The target was the C-terminal domain-containing protein FlgA, a flagellar basal body P-ring formation protein from Pseudomonadota, possibly represented by just one domain: MRGPLALLAALAVIAPAQAHRGHDSLAVVTLADGKVTVSHRFEAHDIEPALAKIAPQAQTSLDDPAAMAALRSYIQRRFVLTIDGKPVPLTYATTDLSHAEVRIDYTGRAPRKPKSVAIRSTVLTDVYRGQVNQVNVRQGNVVKSLTLRGAGTGSVTLG

The starting design was an 80-residue minibinder: HLSYNEYMQEYGQFIENLIKAQIAASKRAGASPKVFEQLLERIQAARARQAAGDESANEEVDIVASELRQARRDFRKAQQ

Modelled complex:
């Protein structure tokens, strides 16, 4: 059975552009000690059916290693971090699955006193028309927030 | 234009379909489908509650989905 294809067709009919308003993600960008961590957080019920589009050659399930590898690569392609005008390469670190949430962490290097952070995120905007990608940029007790839609770029100043 | 509850009903159907596929896969492998048959009963009950307008069933759908993922990981380990 090619469940991903059959399930995708059913889900595409059921979860078309009109389902877009209820789909959010959160990325927490933490800057400390010359390092950056990006923690991507999704509702499992949003991301698991999206695997039919993200990982069409794998099973549509968060327990499938091939699907998760494709998801990690997909996130890397669609989330671009720039600090002080320089792109930051991000390396996959870990995944944490709860019953309702998926967290996928990436790490990179950052200046010890970063002044600006620019982000482009189009994660899931190709699956859900109403996708909203929230980003919190944290350095110590300072938190700056971005709300990204569509072609999704924004920046914050830290100091 | 699906509301959150309408989307969750479609997700419940998606999970039921995965469980049914896993039951067939367990039988083909000569393994017991028992844990997945129990999940099938739970998702079907949750979906009936969703259809009756019981929004608290949405959480049960998420819980069944999570248990399905763990049970499938266990199944794969047993199959090597």
């Amino acid at each position: 059975m090619r469940g991903p294809l059959a399930l995708l067709a059913a889900l595409a009919v059921i979860a078309p552009a009109q389902a877009h308003r209820g789909h959010d993600s959160l990325a927490v960008v933490t800057l400390a000690d010359g390092k950056v961590t990006v923690s991507h957080r999704f509702e499992a019920h949003d991301i698991e059916p999206a695997l039919a589009k993200i990982a069409p050659q794998a099973q549509t399930s968060l327990d499938d290693p091939a699907a998760m590898a494709a998801l990690r690569s997909y996130i890397q392609r669609r989330f671009v971090l720039t600090i002080d005008g320089k792109p930051v390469p991000l390396t996959y670190a870990t995944t944490d699955l709860s019953h309702a949430e998926v967290r996928i962490d990436y790490t990179g290097r950052a200046p010890r006193k970063p002044k600006s952070v620019a982000i482009r995120s189009t994660v899931l905007t190709d699956v859900y028309r109403g996708q909203v990608n929230q980003v919190n940029v944290r350095q110590g007790n300072v938190v700056k927030s971005l709300t990204l839609r569509g072609a999704g770029t924004g920046s914050v100043t830290l100091g | 234009h699906l509301s959150y509850n309408e989307y969750m009903q479609e997700y419940g159907q998606f999970i039921e379909n995965l469980i049914k596929a896993q039951i067939a896969a367990s039988k083909r492998a000569g393994a017991s489908p028992k844990v997945f048959e129990q999940l099938l009963e739970r998702i079907q009950a949750a979906r009936a509650r969703q259809a009756a307008g019981d929004e608290s069933a949405n959480e049960e759908v998420d819980i069944v989905a999570s248990e399905l993922r763990q049970a499938r990981r266990d199944f794969r380990k047993a199959q090597q």

The site combined a helical patch of the target (H45, E48, P49) with loops carrying H23, Q59 to D63, and H99. The binder's first helix lay against the patch, while its third helix faced target D63 and H99. All structures here were predicted, and effects on binding were judged from those models without any measurement.

The first round tested Y7R in the binder's first helix. The tyrosine had packed against target H23 and H45 and hydrogen-bonded to Y128 and the H45 backbone. The substitution was predicted to strengthen binding, and it became the current lead. R7 stayed against target H23 and bonded to the R21 backbone. Elsewhere, binder Y4, Y11 and E59 gained contacts with target H45, A44 and H99, respectively, while binder D62 lost its bond to H45. The benefit may have come from this wider adjustment.

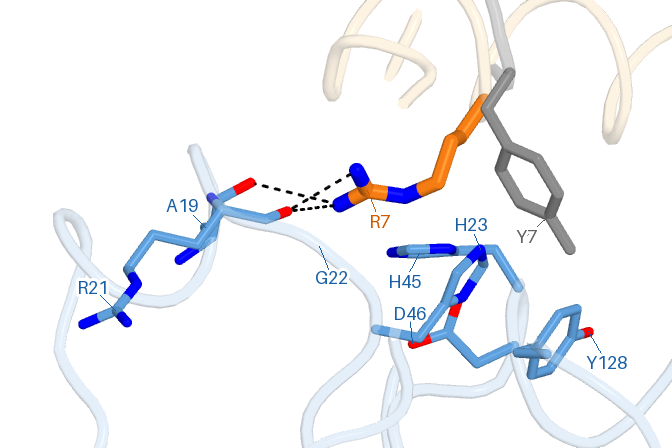
Y7R near target R21, H23, H45 and Y128, with the old side chain gray, the new one orange and target residues blue. In every panel, a dashed line is a polar contact in that particular model; the text follows the consensus of the predictions, so the two can differ.

Round 2 made R69G in the third helix, where the arginine formed a salt bridge with target E48, packed against L62 and D63, and bonded to the H99 backbone. The predicted loss was large, and no reliable binding position emerged. Glycine has no side chain to link these parts of the site, and it also tends to loosen helices.

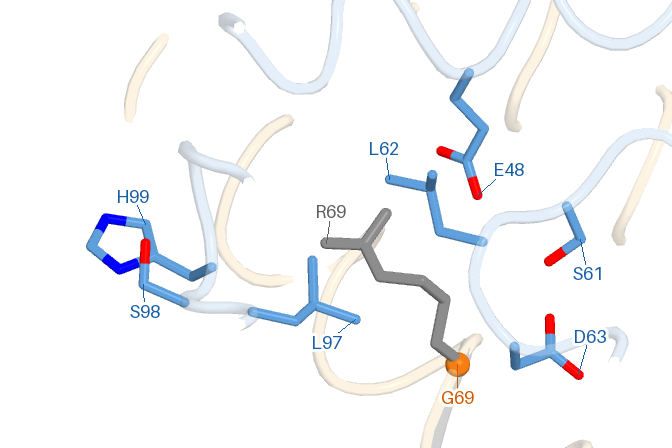
R69G, overlaid on the earlier pose, with target E48, L62, D63 and H99.

Round 3 replaced the same E48-pairing arginine with an aromatic residue, R69Y. This came out far behind in the prediction, again without a trustworthy pose. Since tyrosine supplies bulk and suits a helix better than glycine, the position probably needed arginine's charge and reach.

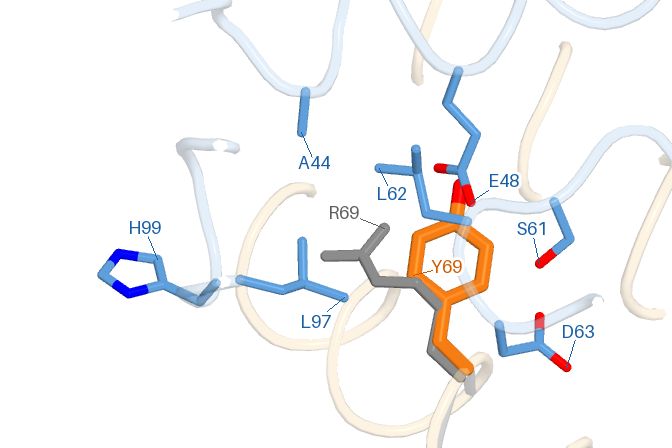
R69Y, overlaid on the earlier pose, with target E48, L62, D63 and H99.

In round 4, Y11L replaced a tyrosine that rested on target A44, H45 and P49 and hydrogen-bonded to E48. It was predicted to destabilize the complex severely, and the binder's placement became uncertain. Leucine is hydrophobic but offers neither a flat ring nor a hydroxyl, and either could have mattered.

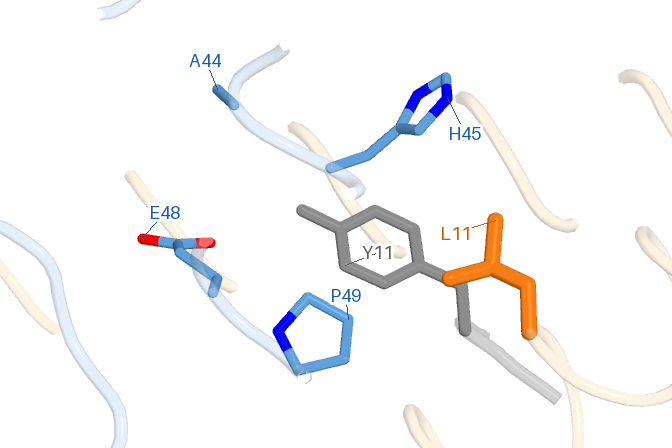
Y11L with target A44, H45, E48 and P49.

Round 5 introduced L18K farther along the first helix, where leucine only grazed target T60 and S61. Predicted affinity was higher, and the current lead now carried both Y7R and L18K. The lysine formed a salt bridge with target E48 and hydrogen bonds with S61 and the T60 backbone. Its long, positively charged side chain apparently reached oxygen atoms that leucine could not use.

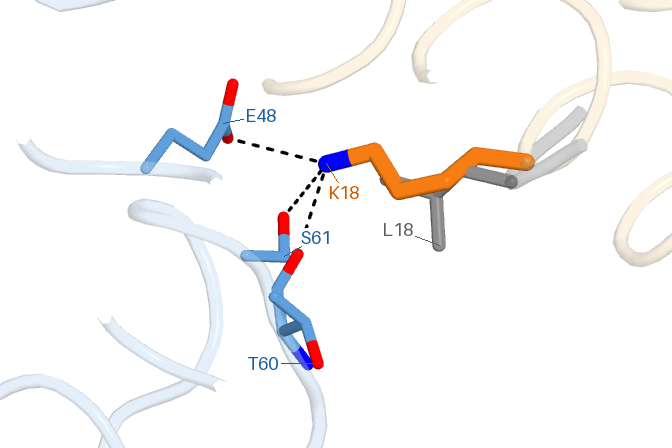
L18K with target E48, T60 and S61.

Round 6 tried R7K, exchanging the arginine that touched target H23 and the R21 backbone. Predicted affinity was essentially unchanged, so R7 stayed. K7 packed against target H23, H45 and D46 and made a salt bridge with D46, while binder Y4 left H45. Either basic residue seemed able to find partners here.

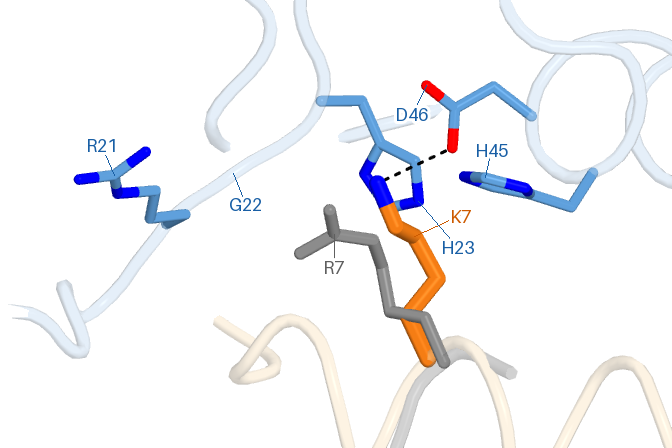
R7K with target R21, H23, H45 and D46.

Next came D62H, at a binder aspartate that lay against target A100. The prediction was about level with the current lead, and the substitution was not kept. Histidine touched target H45 and H99 as well as A100, a reminder that broader contact need not improve a design.

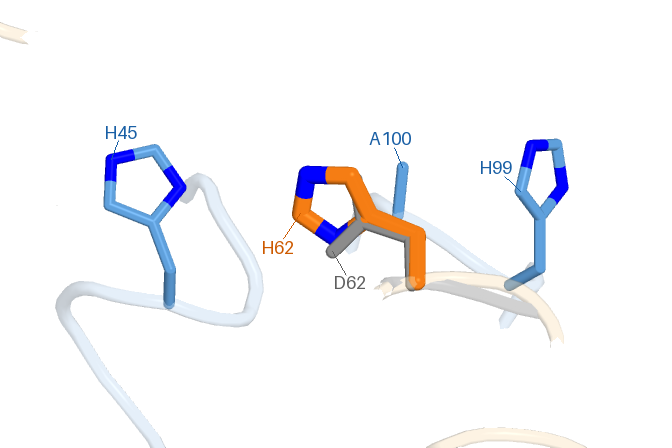
D62H with target H45, H99 and A100.

In round 8, E59D shortened the binder glutamate that hydrogen-bonded to target H99. Predicted binding hardly moved, and E59 remained. The aspartate had no lasting contact with the target, and binder R7 lost its bond to target R21, suggesting that neither bond was essential.

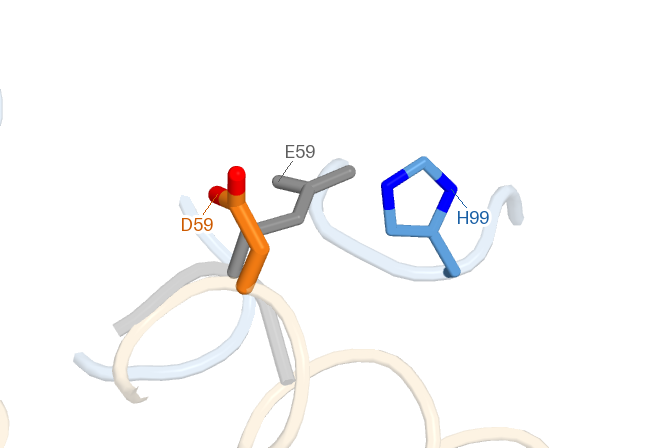
E59D with target H99.

Round 9 tested Y11Q, at the tyrosine that covered the target's helical patch and bonded to E48. The variant fell far behind in the prediction and could not be docked with confidence. Glutamine can donate hydrogen bonds, so polarity alone was apparently no replacement for the ring and its reach.

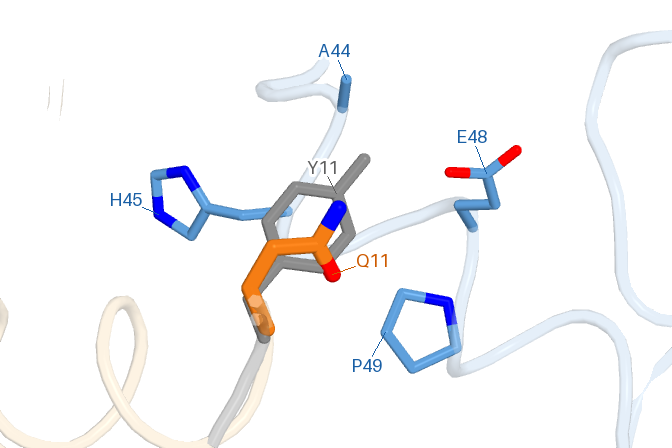
Y11Q, overlaid on the earlier pose, with target A44, H45, E48 and P49.

Round 10 made R72Y. This binder arginine hydrogen-bonded to target Q59 and lay against D63 in a salt bridge. The substitution was predicted to weaken binding greatly. Tyrosine merely brushed target D63, and binder Y4, R7 and K18 lost contacts with target H45, R21 and S61, respectively. Binder R73 took up a salt bridge with D63 without rescuing the design, so the exact placement of the charge probably mattered.

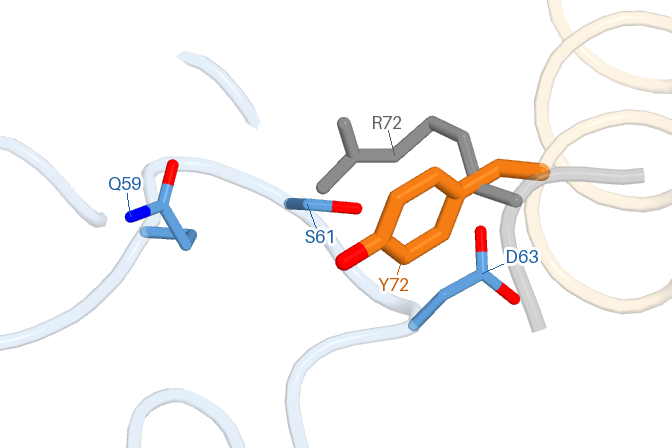
R72Y with target Q59, S61 and D63.

Round 11 brought F14D, at a phenylalanine packed against target E48, P49 and T60. The result was a clear predicted loss. D14 made no consistent contact and the binder shifted, rearranging contacts around target R21, H23 and H45 and breaking bonds to S61 and H99. Losing the ring's surface was a likely cause, and a negative charge near target E48 may have contributed.

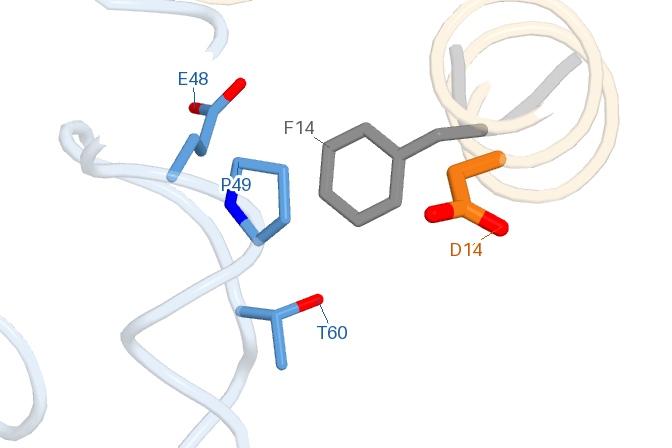
F14D with target E48, P49 and T60.

In round 12, H1Q changed the binder's first residue, which skimmed target G22, R129 and G130. The prediction showed no real difference, and H1 was retained. Glutamine only brushed target R21, consistent with a chain end that contributed little.

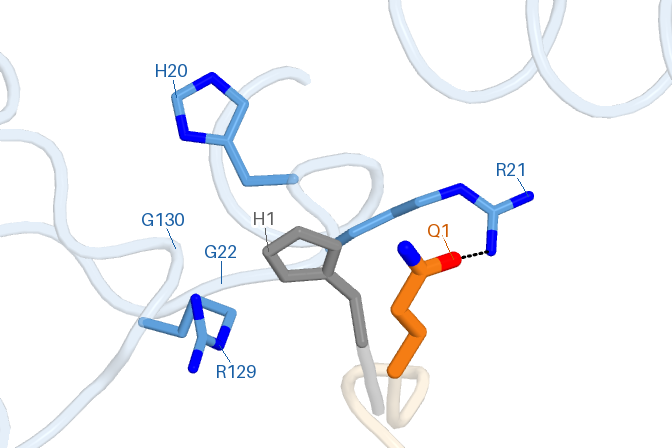
H1Q with target R21, G22, R129 and G130.

Round 13 tried Y11I, again at the tyrosine spanning target A44, H45, E48 and P49. Predicted affinity was much lower, with no dependable pose. Like leucine and glutamine, isoleucine lacks tyrosine's ring and distant hydroxyl, although these variants could not separate the two features.

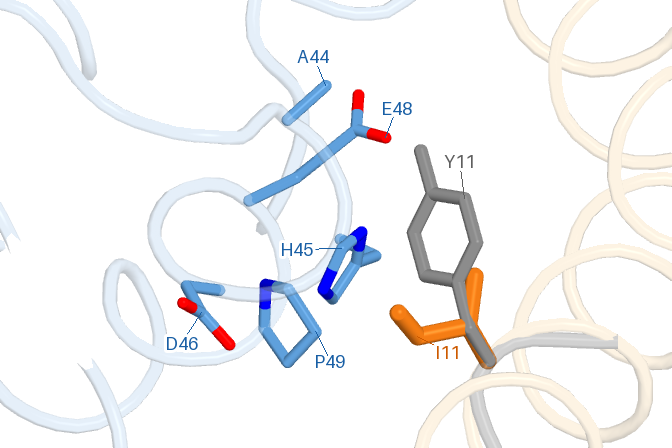
Y11I, overlaid on the earlier pose, with target A44, H45, E48 and P49.

Round 14 tested K18I, replacing the lysine that engaged target E48, T60 and S61. It was predicted to weaken binding. Isoleucine made only glancing contact with target T60, and binder R7 lost its bond to target R21. Together with the original leucine, this suggested that the position rewarded a charged hydrogen-bond donor over a hydrophobic side chain.

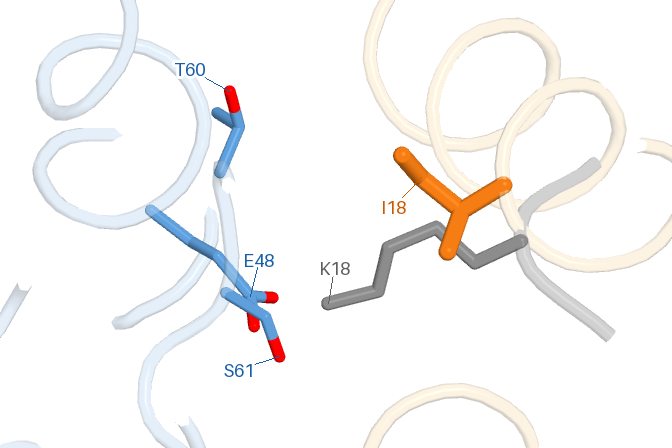
K18I with target E48, T60 and S61.

Round 15 repeated Y11L, now with K18 present, removing the tyrosine from the target's helical patch and its bond to E48. Once more the predicted loss was severe and the pose unresolved. The lysine's own link to target E48 apparently could not compensate.

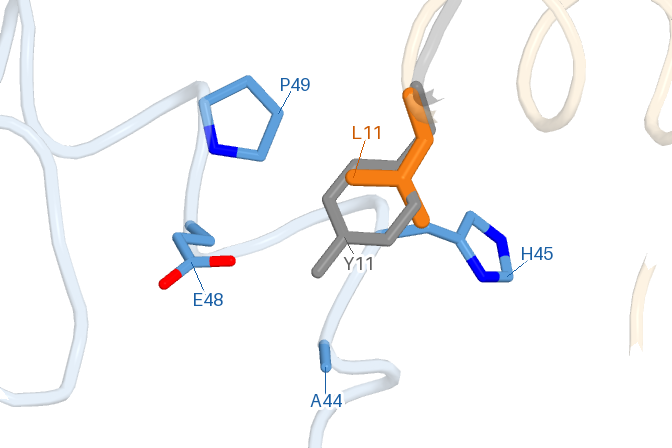
Y11L, overlaid on the earlier pose, with target A44, H45, E48 and P49.

Round 16 made R73L, at a binder arginine that packed against target D63 without a salt bridge. Predicted affinity stayed about the same, and the current lead stood. Leucine preserved the packing, though binder R7 lost its bond to target R21. Charge seemed dispensable here, in contrast to neighboring position 72.

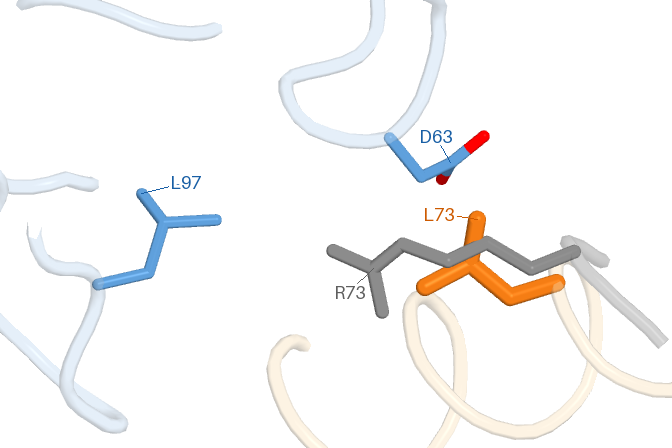
R73L with target D63 and L97.

Round 17 tested F14I, at the ring lying on target E48, P49 and T60. It was predicted to destabilize the complex markedly. Isoleucine touched only P49, and binder Y4 and E59 lost contact with target H45 and H99, respectively. A smaller hydrophobic side chain apparently could not cover this surface, but the contacts did not explain why it fared worse than aspartate.

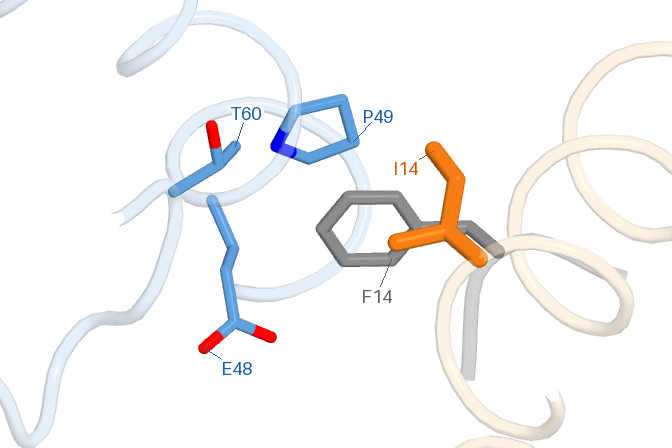
F14I with target E48, P49 and T60.

The best design overall carried Y7R and L18K, and came out far ahead of the start in the prediction, with a confidently modelled interface: HLSYNERMQEYGQFIENKIKAQIAASKRAGASPKVFEQLLERIQAARARQAAGDESANEEVDIVASELRQARRDFRKAQQ

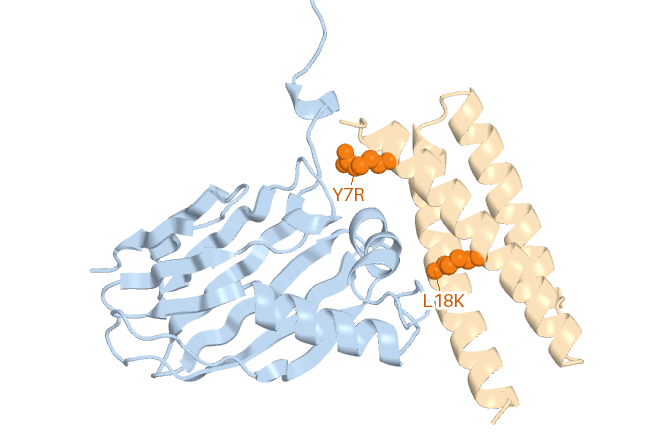
The final complex, with the target pale blue, the binder pale orange and the side chains changed by Y7R and L18K as orange spheres.

The predictions favored a binder that covered the target's helical patch with aromatic rings and met the nearby acids with positive charges. On the first helix, that meant Y11 across target A44, H45 and P49 with a bond to E48, F14 against P49 and T60, and K18 reaching E48 and the T60–S61 loop. Position 7 did better with arginine than tyrosine, and lysine served about equally. On the third helix, R69 linked target E48 to H99 and R72 paired with D63; binder R76 also paired with D63 but was never varied. Binder positions 1, 59, 62 and 73 tolerated the substitutions tried. The changes to avoid, by these predictions, were smaller nonaromatic residues at 11 or 14, aliphatic residues at 18, and loss of the arginine at 69 or 72.